# Reshaping a nanobody against a plasmid stabilization protein

The target is a plasmid stabilization protein from Planctomycetia, or possibly one domain of it. The binding site spans its N-terminal segment, which includes a short strand, and the two helices that follow.

Target sequence: MKPTTLHEDAEAELCQALEYYAGQRPGLDGEFRREFEEALKRIRENPLTYAVEDDDGVRYCPLRRFPYTLVYVDLNDCVWVAAMAHQHRRPRYWAIRRPSV

Starting nanobody: QVQLVESGGGSVQAGGSLRLSCVASGDTLSTYAVGWFRQAPGKEREGVAALSARIGMTYYADSVKGRFTVSLDNAKNTVYLQMNSLKPEDTALYYCAAAGPGRYPSLDEDDYDYWGQGTQVTVSA

Predicted structure:
Amino acid sequence: MKPTTLHEDAEAELCQALEYYAGQRPGLDGEFRREFEEALKRIRENPLTYAVEDDDGVRYCPLRRFPYTLVYVDLNDCVWVAAMAHQHRRPRYWAIRRPSV
Amino acid sequence: QVQLVESGGGSVQAGGSLRLSCVASGDTLSTYAVGWFRQAPGKEREGVAALSARIGMTYYADSVKGRFTVSLDNAKNTVYLQMNSLKPEDTALYYCAAAGPGRYPSLDEDDYDYWGQGTQVTVSA
Repeated sequence: MKPTTLHEDAEAELCQALEYYAGQRPGLDGEFRREFEEALKRIRENPLTYAVEDDDGVRYCPLRRFPYTLVYVDLNDCVWVAAMAHQHRRPRYWAIRRPSV
Repeated sequence: QVQLVESGGGSVQAGGSLRLSCVASGDTLSTYAVGWFRQAPGKEREGVAALSARIGMTYYADSVKGRFTVSLDNAKNTVYLQMNSLKPEDTALYYCAAAGPGRYPSLDEDDYDYWGQGTQVTVSA
């Protein structure tokens, strides 16, 4: 099973989401965290679960209860998460992001 | 790449406290997932606590929640495990581990690339 690696901006987006939900209701950040972790587990266990929507290898794993999508690529050595994309962000705003060497 | 050295182990009576340290060299831990693991005699190694400072996340095994706290001091490149209300069941060899950069923290030892040698914690009844 390949490791999962997040782009630094995806980490920042995850942190921002957690801070936002912590401010909305006690425990809501924990609910968001659990859904994110469940999504990570799904894509790690089977990276091909979600189809490539464009011809660039990018796949989309939406969260169930939250308006966020894990944007990821199945690379040879890892599952790379390019973004924790809020549904209101511009489509493909993360497209410039690249894995670290 | 990163080398980890644990310290702070020792003997303590039940109900006592200890603070373990894990000093890293070779790279900064702030972009790594860092975990604490333990192995009691005759048992499998189990995850105790994990953190990512960059994401601001911590994890705890159910058996230590509310008693243990993991933290990172960026200036000293050191991860701590504050262990309070210690029980005899906490007796084990404690290991620090790291994965990264960019790794998400977990309590699964298979997710970690770099390991320390361990520090012994003994809790008497």

All structures and binding effects here come from computer prediction, not from laboratory measurement. Each mutant is built on, and compared with, the best design so far: the incumbent.

Numbering is sequential along each chain, with no antibody scheme. Residues discussed with numbers below 50 belong to the target; the rest belong to the nanobody's CDR2 (the 50s) and CDR3 (99–111) loops.

## Mutant 1

Ile55 rests on the target's Glu11 and Leu14, and Met57 on Leu18 and Arg33. Tyr104 contacts Leu14, Phe36 and Leu40 and hydrogen-bonds to Glu37. What does Ile55→Thr + Met57→Glu + Tyr104→Arg do to the interaction?

Prediction: It loosens it drastically, leaving no reliable pose. Putting polar or charged groups at three largely hydrophobic contacts probably costs too much, though the individual effects cannot be separated.

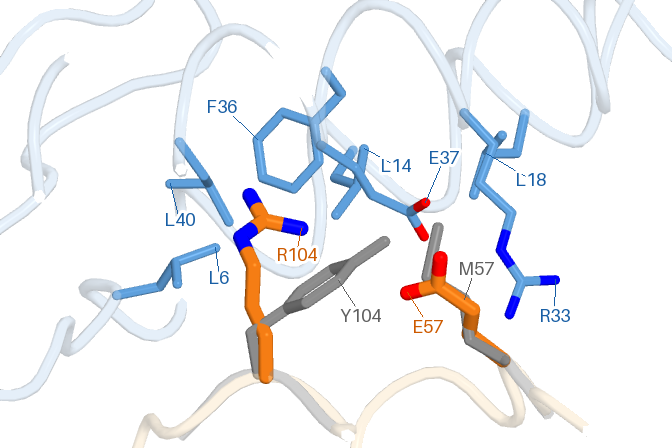
Tyr104→Arg and Met57→Glu overlaid on the earlier pose near Leu14, Leu18 and Phe36, with old side chains gray, new ones orange and target residues blue. Throughout, dashed lines are the polar contacts of just the one model drawn; the text goes by what most predictions agree on, which may be fewer bonds.

## Mutant 2

Tyr59 lies against the target's Arg33 and Glu37, hydrogen-bonding to the latter. Does Tyr59→Leu strengthen or weaken the complex?

Prediction: It strengthens it greatly, and this mutant becomes the incumbent. Leu59 only grazes Arg33, so new contacts do not explain the gain. The ring may fit awkwardly in this version of the interface.

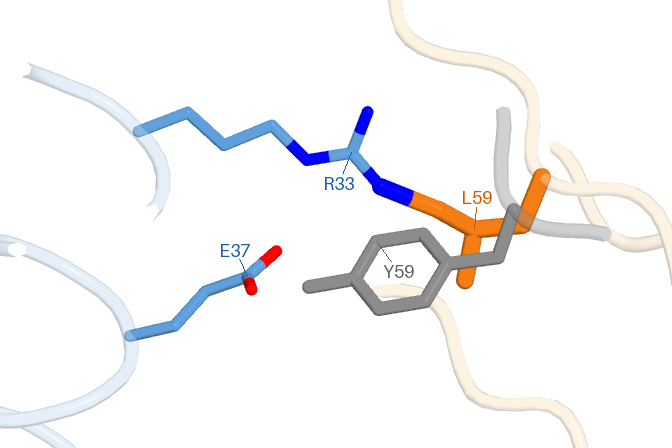
Tyr59→Leu beside target Arg33 and Glu37.

## Mutant 3

Thr58 brushes the target's Arg33, Gly102 pairs backbone to backbone with Leu6, and Asp111 forms a salt bridge with Arg44. Is Thr58→Phe + Gly102→Tyr + Asp111→Glu a keep, a cut or indifferent?

Prediction: Cut; binding worsens. Tyr102 retains the backbone bond and reaches Glu8 and Glu11, Glu111 keeps the bridge, and Phe58 finds no steady partner. Arg54 loses its bridge to Glu8, perhaps crowded out by the new tyrosine.

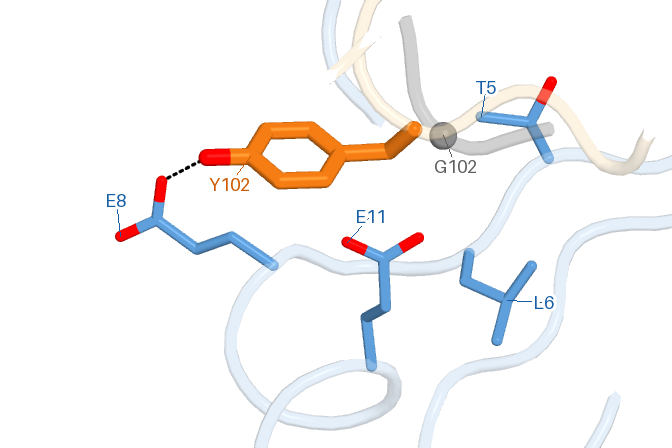
Gly102→Tyr with target Thr5, Leu6, Glu8 and Glu11.

## Mutant 4

Leu59 makes only glancing contact with the target's Arg33. What does Leu59→Phe do to the interaction?

Prediction: It loosens it. Phe59 lies against Arg33 and Glu37, as tyrosine did. Both rings trail leucine in this background, suggesting that their extra contact comes with a poorer fit.

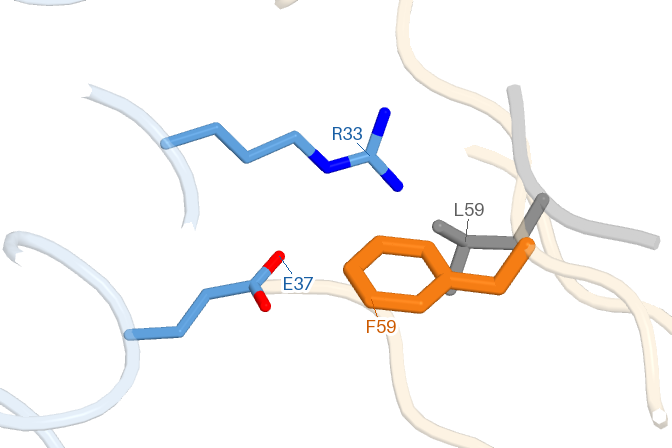
Leu59→Phe next to target Arg33 and Glu37.

## Mutant 5

Asp110 has no stable partner on the target. Does Asp110→Phe strengthen or weaken the complex?

Prediction: It does neither, and the incumbent stays. Phe110 also makes no lasting contact, which probably explains why so large a chemical change matters so little.

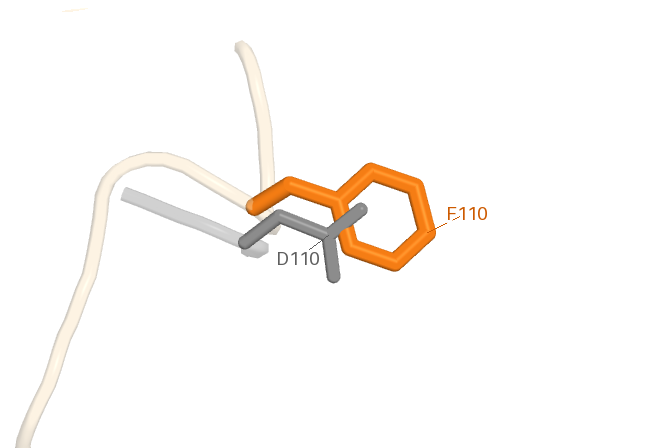
Asp110→Phe, with no target residue close enough to draw.

## Mutant 6

Met57 leans on the target's Arg33. What is the call on Met57→Glu alone?

Prediction: Cut; binding worsens severely and no dependable pose emerges. A salt bridge to Arg33 might seem plausible, but a carboxylate near hydrophobic Leu18 and an acidic helix is probably costly. This mutation could by itself account for mutant 1.

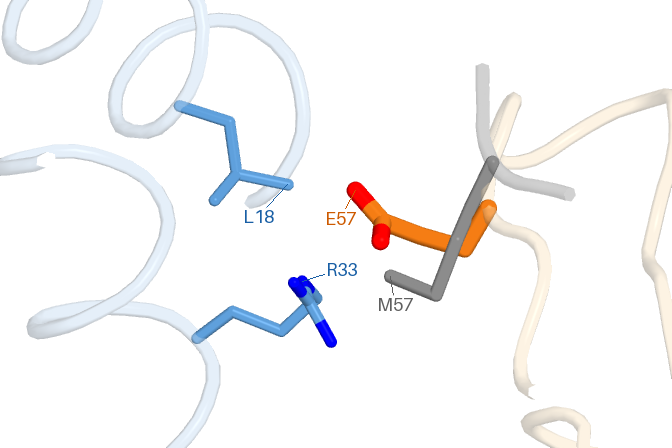
Met57→Glu near target Leu18 and Arg33.

## Mutant 7

Arg54 forms salt bridges with the target's Glu8 and Glu11, Thr58 skims Arg33, and Arg103 rests on Pro3. How does Arg54→Asn + Thr58→Ala + Arg103→Tyr affect the interaction?

Prediction: It loosens it sharply, with no trustworthy placement of the nanobody. Removing two positive charges beside an acidic surface is a likely cause, though no single mutation can be blamed.

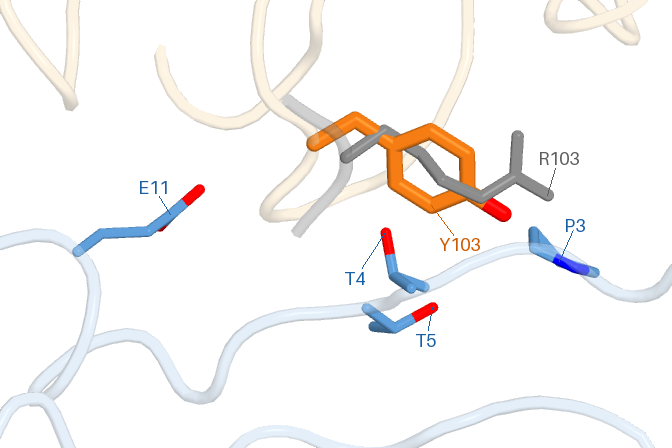
Arg103→Tyr overlaid on the earlier pose, with target Pro3, Thr4, Thr5 and Glu11.

## Mutant 8

Ile55 contacts the target's Glu11 and Leu14, Leu59 grazes Arg33, and Pro105 has no steady partner. Does Ile55→Gln + Leu59→Tyr + Pro105→Phe strengthen or weaken the complex?

Prediction: It strengthens it greatly, and all three mutations carry forward. Gln55 hydrogen-bonds to the Glu8 backbone and lies along Glu11, Ala12 and Cys15. Phe105 also covers Cys15, while Tyr59 meets Arg33.

Nearby, Ser52 gains a hydrogen bond to Glu11, and Arg54 trades its Glu8 bridge for a bond to the Leu6 backbone. The gain may come from this closer fit around the first helix, in a rearranged interface that seems to accommodate tyrosine at 59.

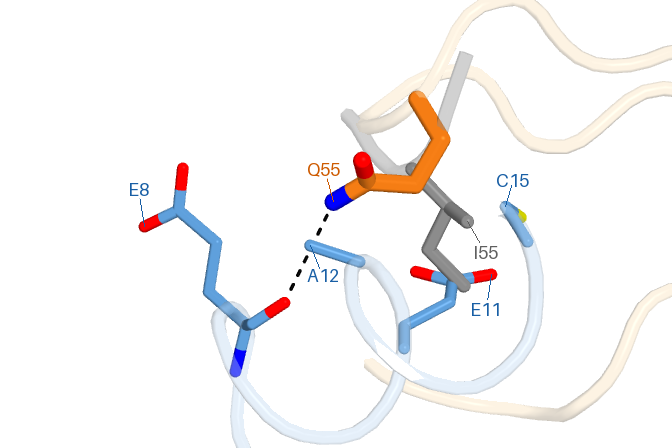
Ile55→Gln with target Glu8, Glu11, Ala12 and Cys15, the old binder overlaid on the new pose.

## Mutant 9

Met57 now touches the target's Cys15, Leu18 and Glu19, while Ala99 and Asp110 make no steady contact. Is Met57→Ser + Ala99→Gly + Asp110→Phe a keep, a cut or indifferent?

Prediction: Keep; binding improves, giving a new incumbent. Ser57 stays on Cys15, Gly99 remains out of contact, and Phe110, idle in mutant 5, now settles against Met1 and Arg44.

Arg103 gains a hydrogen bond to Thr5, Tyr104 a backbone bond to Thr4, and Tyr59 a bond to Glu37. Asp111's salt bridge and Gln55's bond to Glu8 disappear. A better grip on the target's N-terminal segment may outweigh those losses.

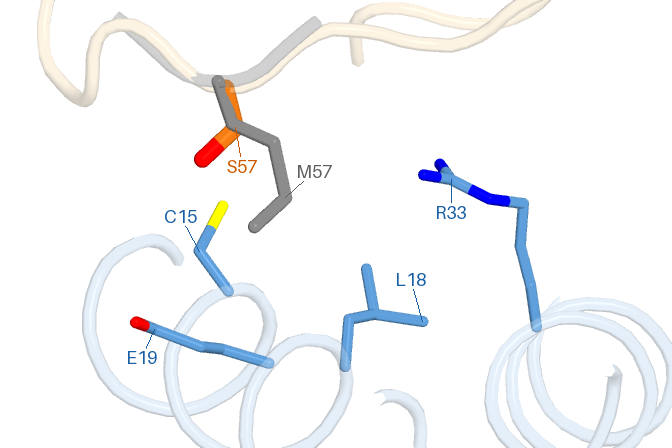
Met57→Ser among target Cys15, Leu18, Glu19 and Arg33.

## Mutant 10

Phe105 covers the target's Cys15, Ser106 brushes Glu37, and Phe110 contacts Met1 and Arg44. What does Phe105→Pro + Ser106→Gly + Phe110→Asp do to the interaction?

Prediction: It loosens it. Pro105 and Gly106 make only faint contacts, and Ser57 leaves Cys15. Asp108, Asp110 and Asp111 all form salt bridges with Arg44, but these apparently cannot replace the lost aromatic packing.

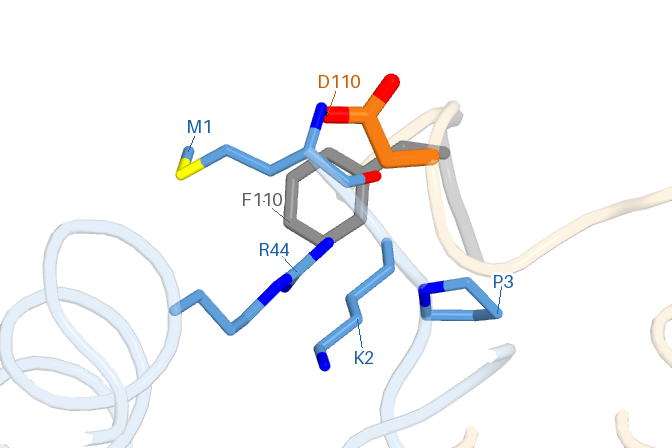
Phe110→Asp with target Met1, Lys2, Pro3 and Arg44.

## Mutant 11

Ser52 hydrogen-bonds to the target's Glu11, Arg54 forms a salt bridge with it, and both Arg54 and Gly102 bond to the Leu6 backbone. Does Ser52→Glu + Arg54→Glu + Gly102→Ser strengthen or weaken the complex?

Prediction: It weakens it drastically, and no convincing pose remains. Two new carboxylates probably repel Glu8 and Glu11, masking any effect of Ser102.

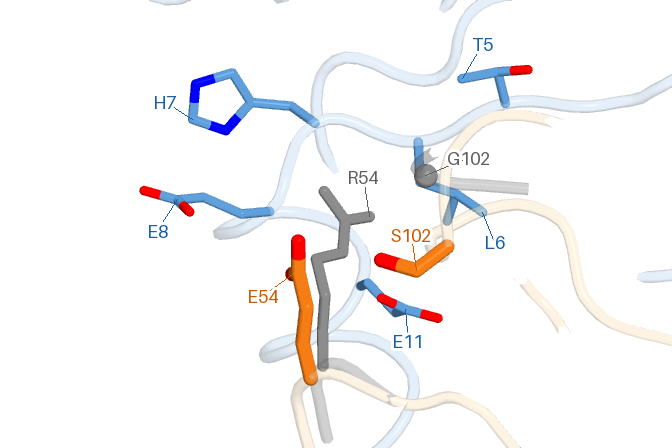
Arg54→Glu and Gly102→Ser overlaid on the earlier pose, near target Leu6, Glu8 and Glu11.

## Mutant 12

Phe105 sits against the target's Cys15. What is the verdict on Phe105→Glu?

Prediction: Cut; binding worsens greatly. Glu105 forms a salt bridge with Arg33 but sits near the like-charged Glu11. Both it and Ser57 lose touch with Cys15, and Tyr104's backbone bond to Thr4 goes. Repulsion and lost packing probably combine.

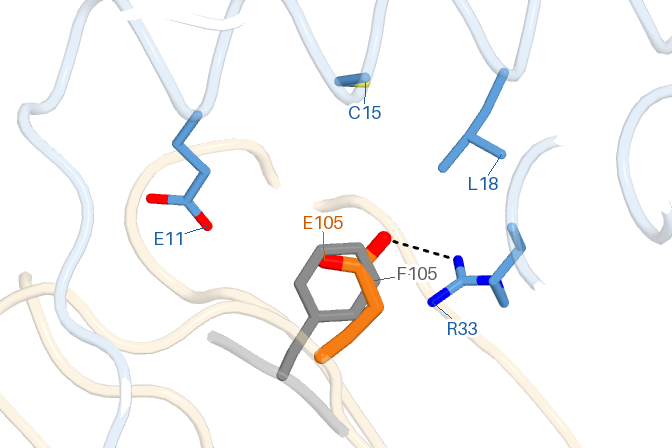
Phe105→Glu among target Glu11, Cys15, Leu18 and Arg33.

## Mutant 13

Arg103 rests on the target's Pro3 and hydrogen-bonds to Thr5. How does Arg103→Asn affect the interaction?

Prediction: It loosens it substantially. Asn103 has no stable contact, and the nanobody shifts position. Arginine's reach, and perhaps its charge, seems to hold CDR3 against the N-terminal segment.

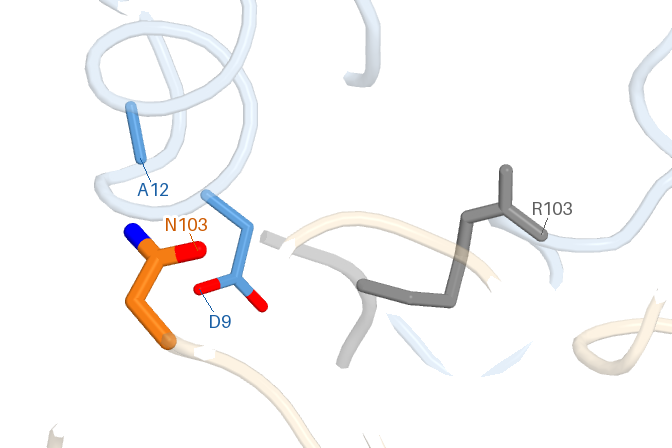
Arg103→Asn with target Asp9 and Ala12, the old binder overlaid on the new pose.

## Mutant 14

Asp111 hydrogen-bonds to the backbone of the target's Thr4. Does Asp111→Glu strengthen or weaken the complex?

Prediction: Neither, so Asp111 stays. The longer glutamate keeps that bond, adds contacts with Pro3 and Thr4, and bridges to Arg44. Tyr59 and Arg103 each lose a hydrogen bond, which may cancel the gains.

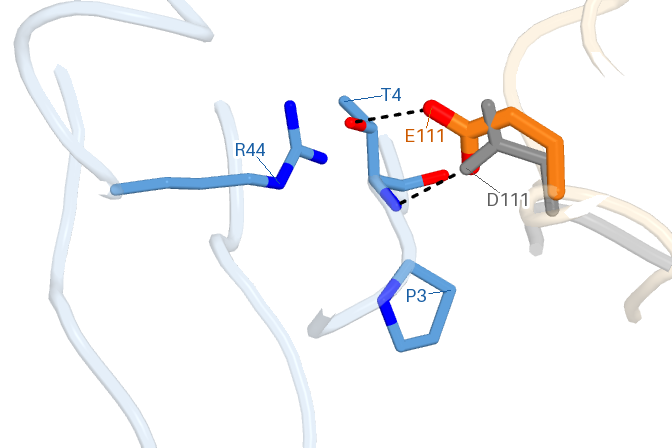
Asp111→Glu beside target Pro3, Thr4 and Arg44.

## Mutant 15

Gln55 lies along the target's Glu11, Ala12 and Cys15. Is Gln55→Asn a keep, a cut or indifferent?

Prediction: Indifferent; binding is flat and the incumbent stands. The shorter amide touches only Glu11, so glutamine's reach to Ala12 and Cys15 appears dispensable.

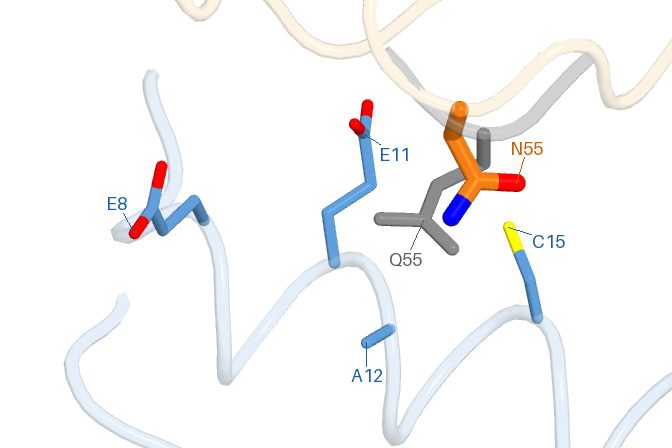
Gln55→Asn with target Glu8, Glu11, Ala12 and Cys15.

## Mutant 16

Gly99 has no steady target contact, Phe105 covers Cys15, and Phe110 meets Met1 and Arg44. What does Gly99→Ala + Phe105→Pro + Phe110→Asp do to the interaction?

Prediction: It loosens it severely. Pro105 merely brushes Glu11, Asp110 just reaches Arg44, and Ser57 again leaves Cys15. The drop exceeds that of mutant 10, which also lacks both rings. Ala99 makes no contact but may alter the loop's shape; the two mutants also differ at 106.

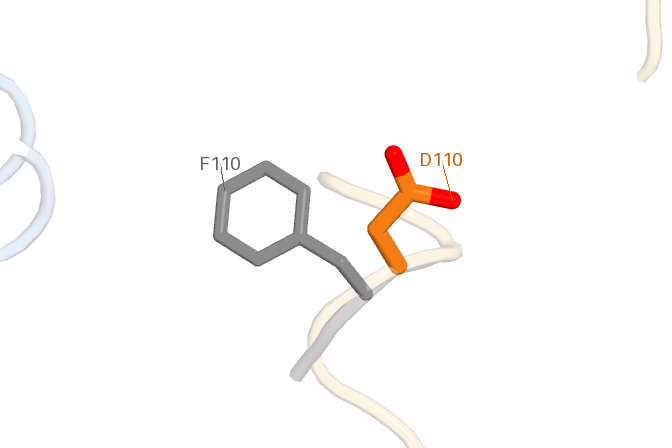
Phe110→Asp with the old binder overlaid on the new pose and no target residue near enough to draw.

## Mutant 17

Tyr59 contacts the target's Arg33 and hydrogen-bonds to Glu37. Does Tyr59→Gly strengthen or weaken the complex?

Prediction: It does neither, and Tyr59 stays. Glycine hardly touches Arg33, though the Thr58 backbone gains a hydrogen bond to it. The ring seems to offer little net benefit, consistent with mutant 2.

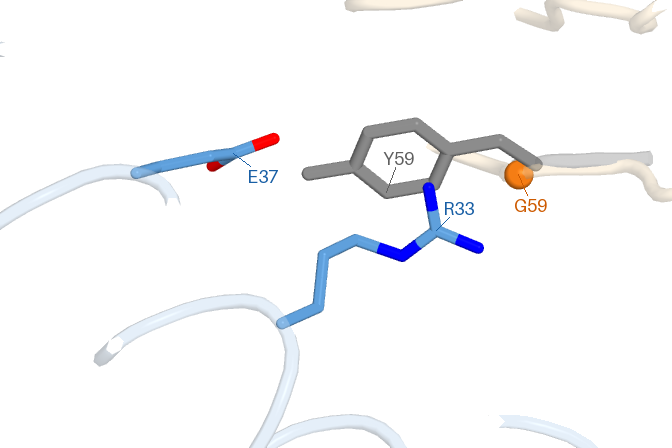
Tyr59→Gly beside target Arg33 and Glu37.

## Mutant 18

Ser52 bonds to the target's Glu11, Ser57 touches Cys15, and Pro101 grazes Thr5. What is the call on Ser52→Gly + Ser57→Asn + Pro101→Ile?

Prediction: Cut; binding worsens sharply, with no reliable pose. Losing the Ser52 hydroxyl, crowding Cys15 or freeing the CDR3 backbone could each contribute.

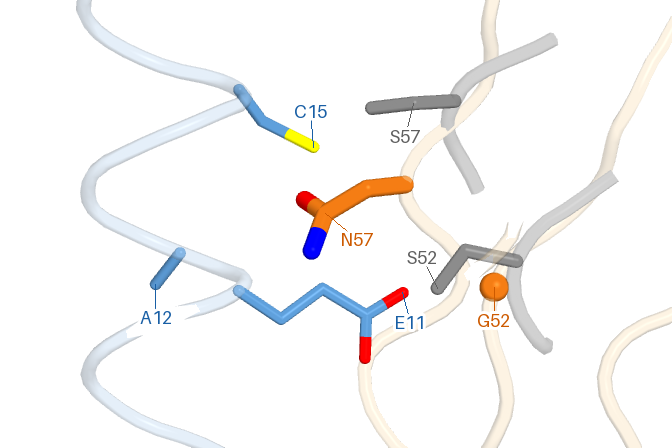
Ser57→Asn and Ser52→Gly near target Glu11, Ala12 and Cys15.

## Mutant 19

Tyr104 nestles among the target's Leu6, Leu14 and Phe36, pairs with the Thr4 backbone, and hydrogen-bonds to Arg33 and Glu37. What does Tyr104→Phe do to the interaction?

Prediction: Nothing notable; the interaction holds and Tyr104 stays. Phe104 keeps the backbone bond and the pocket, also reaching Leu40. The ring appears to matter more than the hydroxyl.

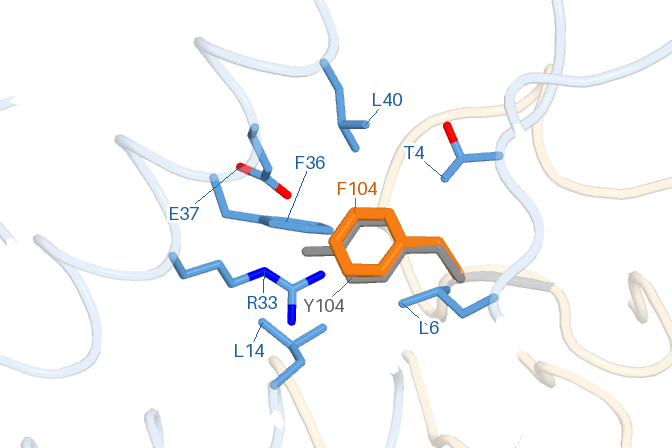
Tyr104→Phe with target Thr4, Leu6, Leu14, Arg33, Phe36, Glu37 and Leu40.

## The best design

Mutant 9 is the overall best, with a confidently modelled interface and far better predicted binding than the start. It carries Ile55→Gln + Met57→Ser + Ala99→Gly + Pro105→Phe + Asp110→Phe, with position 59 back at tyrosine.

Final nanobody: QVQLVESGGGSVQAGGSLRLSCVASGDTLSTYAVGWFRQAPGKEREGVAALSARQGSTYYADSVKGRFTVSLDNAKNTVYLQMNSLKPEDTALYYCAAGGPGRYFSLDEFDYDYWGQGTQVTVSA

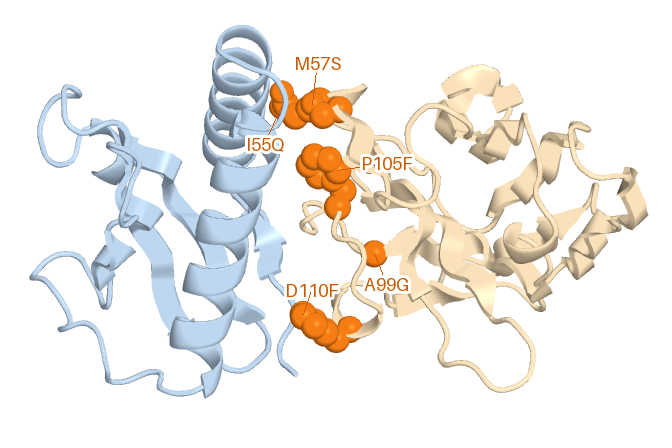
The whole final complex, with the target pale blue, the binder pale orange and side chains that differ from the start as orange spheres.

## What this target wants

The predictions favor a CDR3 that runs along the target's N-terminal strand, with backbone bonds from Gly102 and residue 104, and a long Arg103 reaching Pro3 and Thr5. They favor an aromatic ring at 104 for the hydrophobic pocket and phenylalanine at 105 over Cys15. Phe110 against Met1 and Arg44 may help, though its only solo test, in an earlier background, is neutral.

In CDR2, they favor Ser52 and positively charged Arg54 facing Glu11, although both are changed only in combinations. Position 55 accepts either amide, and a small, neutral serine suits 57. Position 59 can lose its side chain in the final design, and 111 accepts either acid.

The predictions argue against shortening Arg103 and against new negative charge near the target's first helix, most clearly at 57 and 105. Extra salt bridges to Arg33 or Arg44 appear to be poor substitutes for aromatic packing.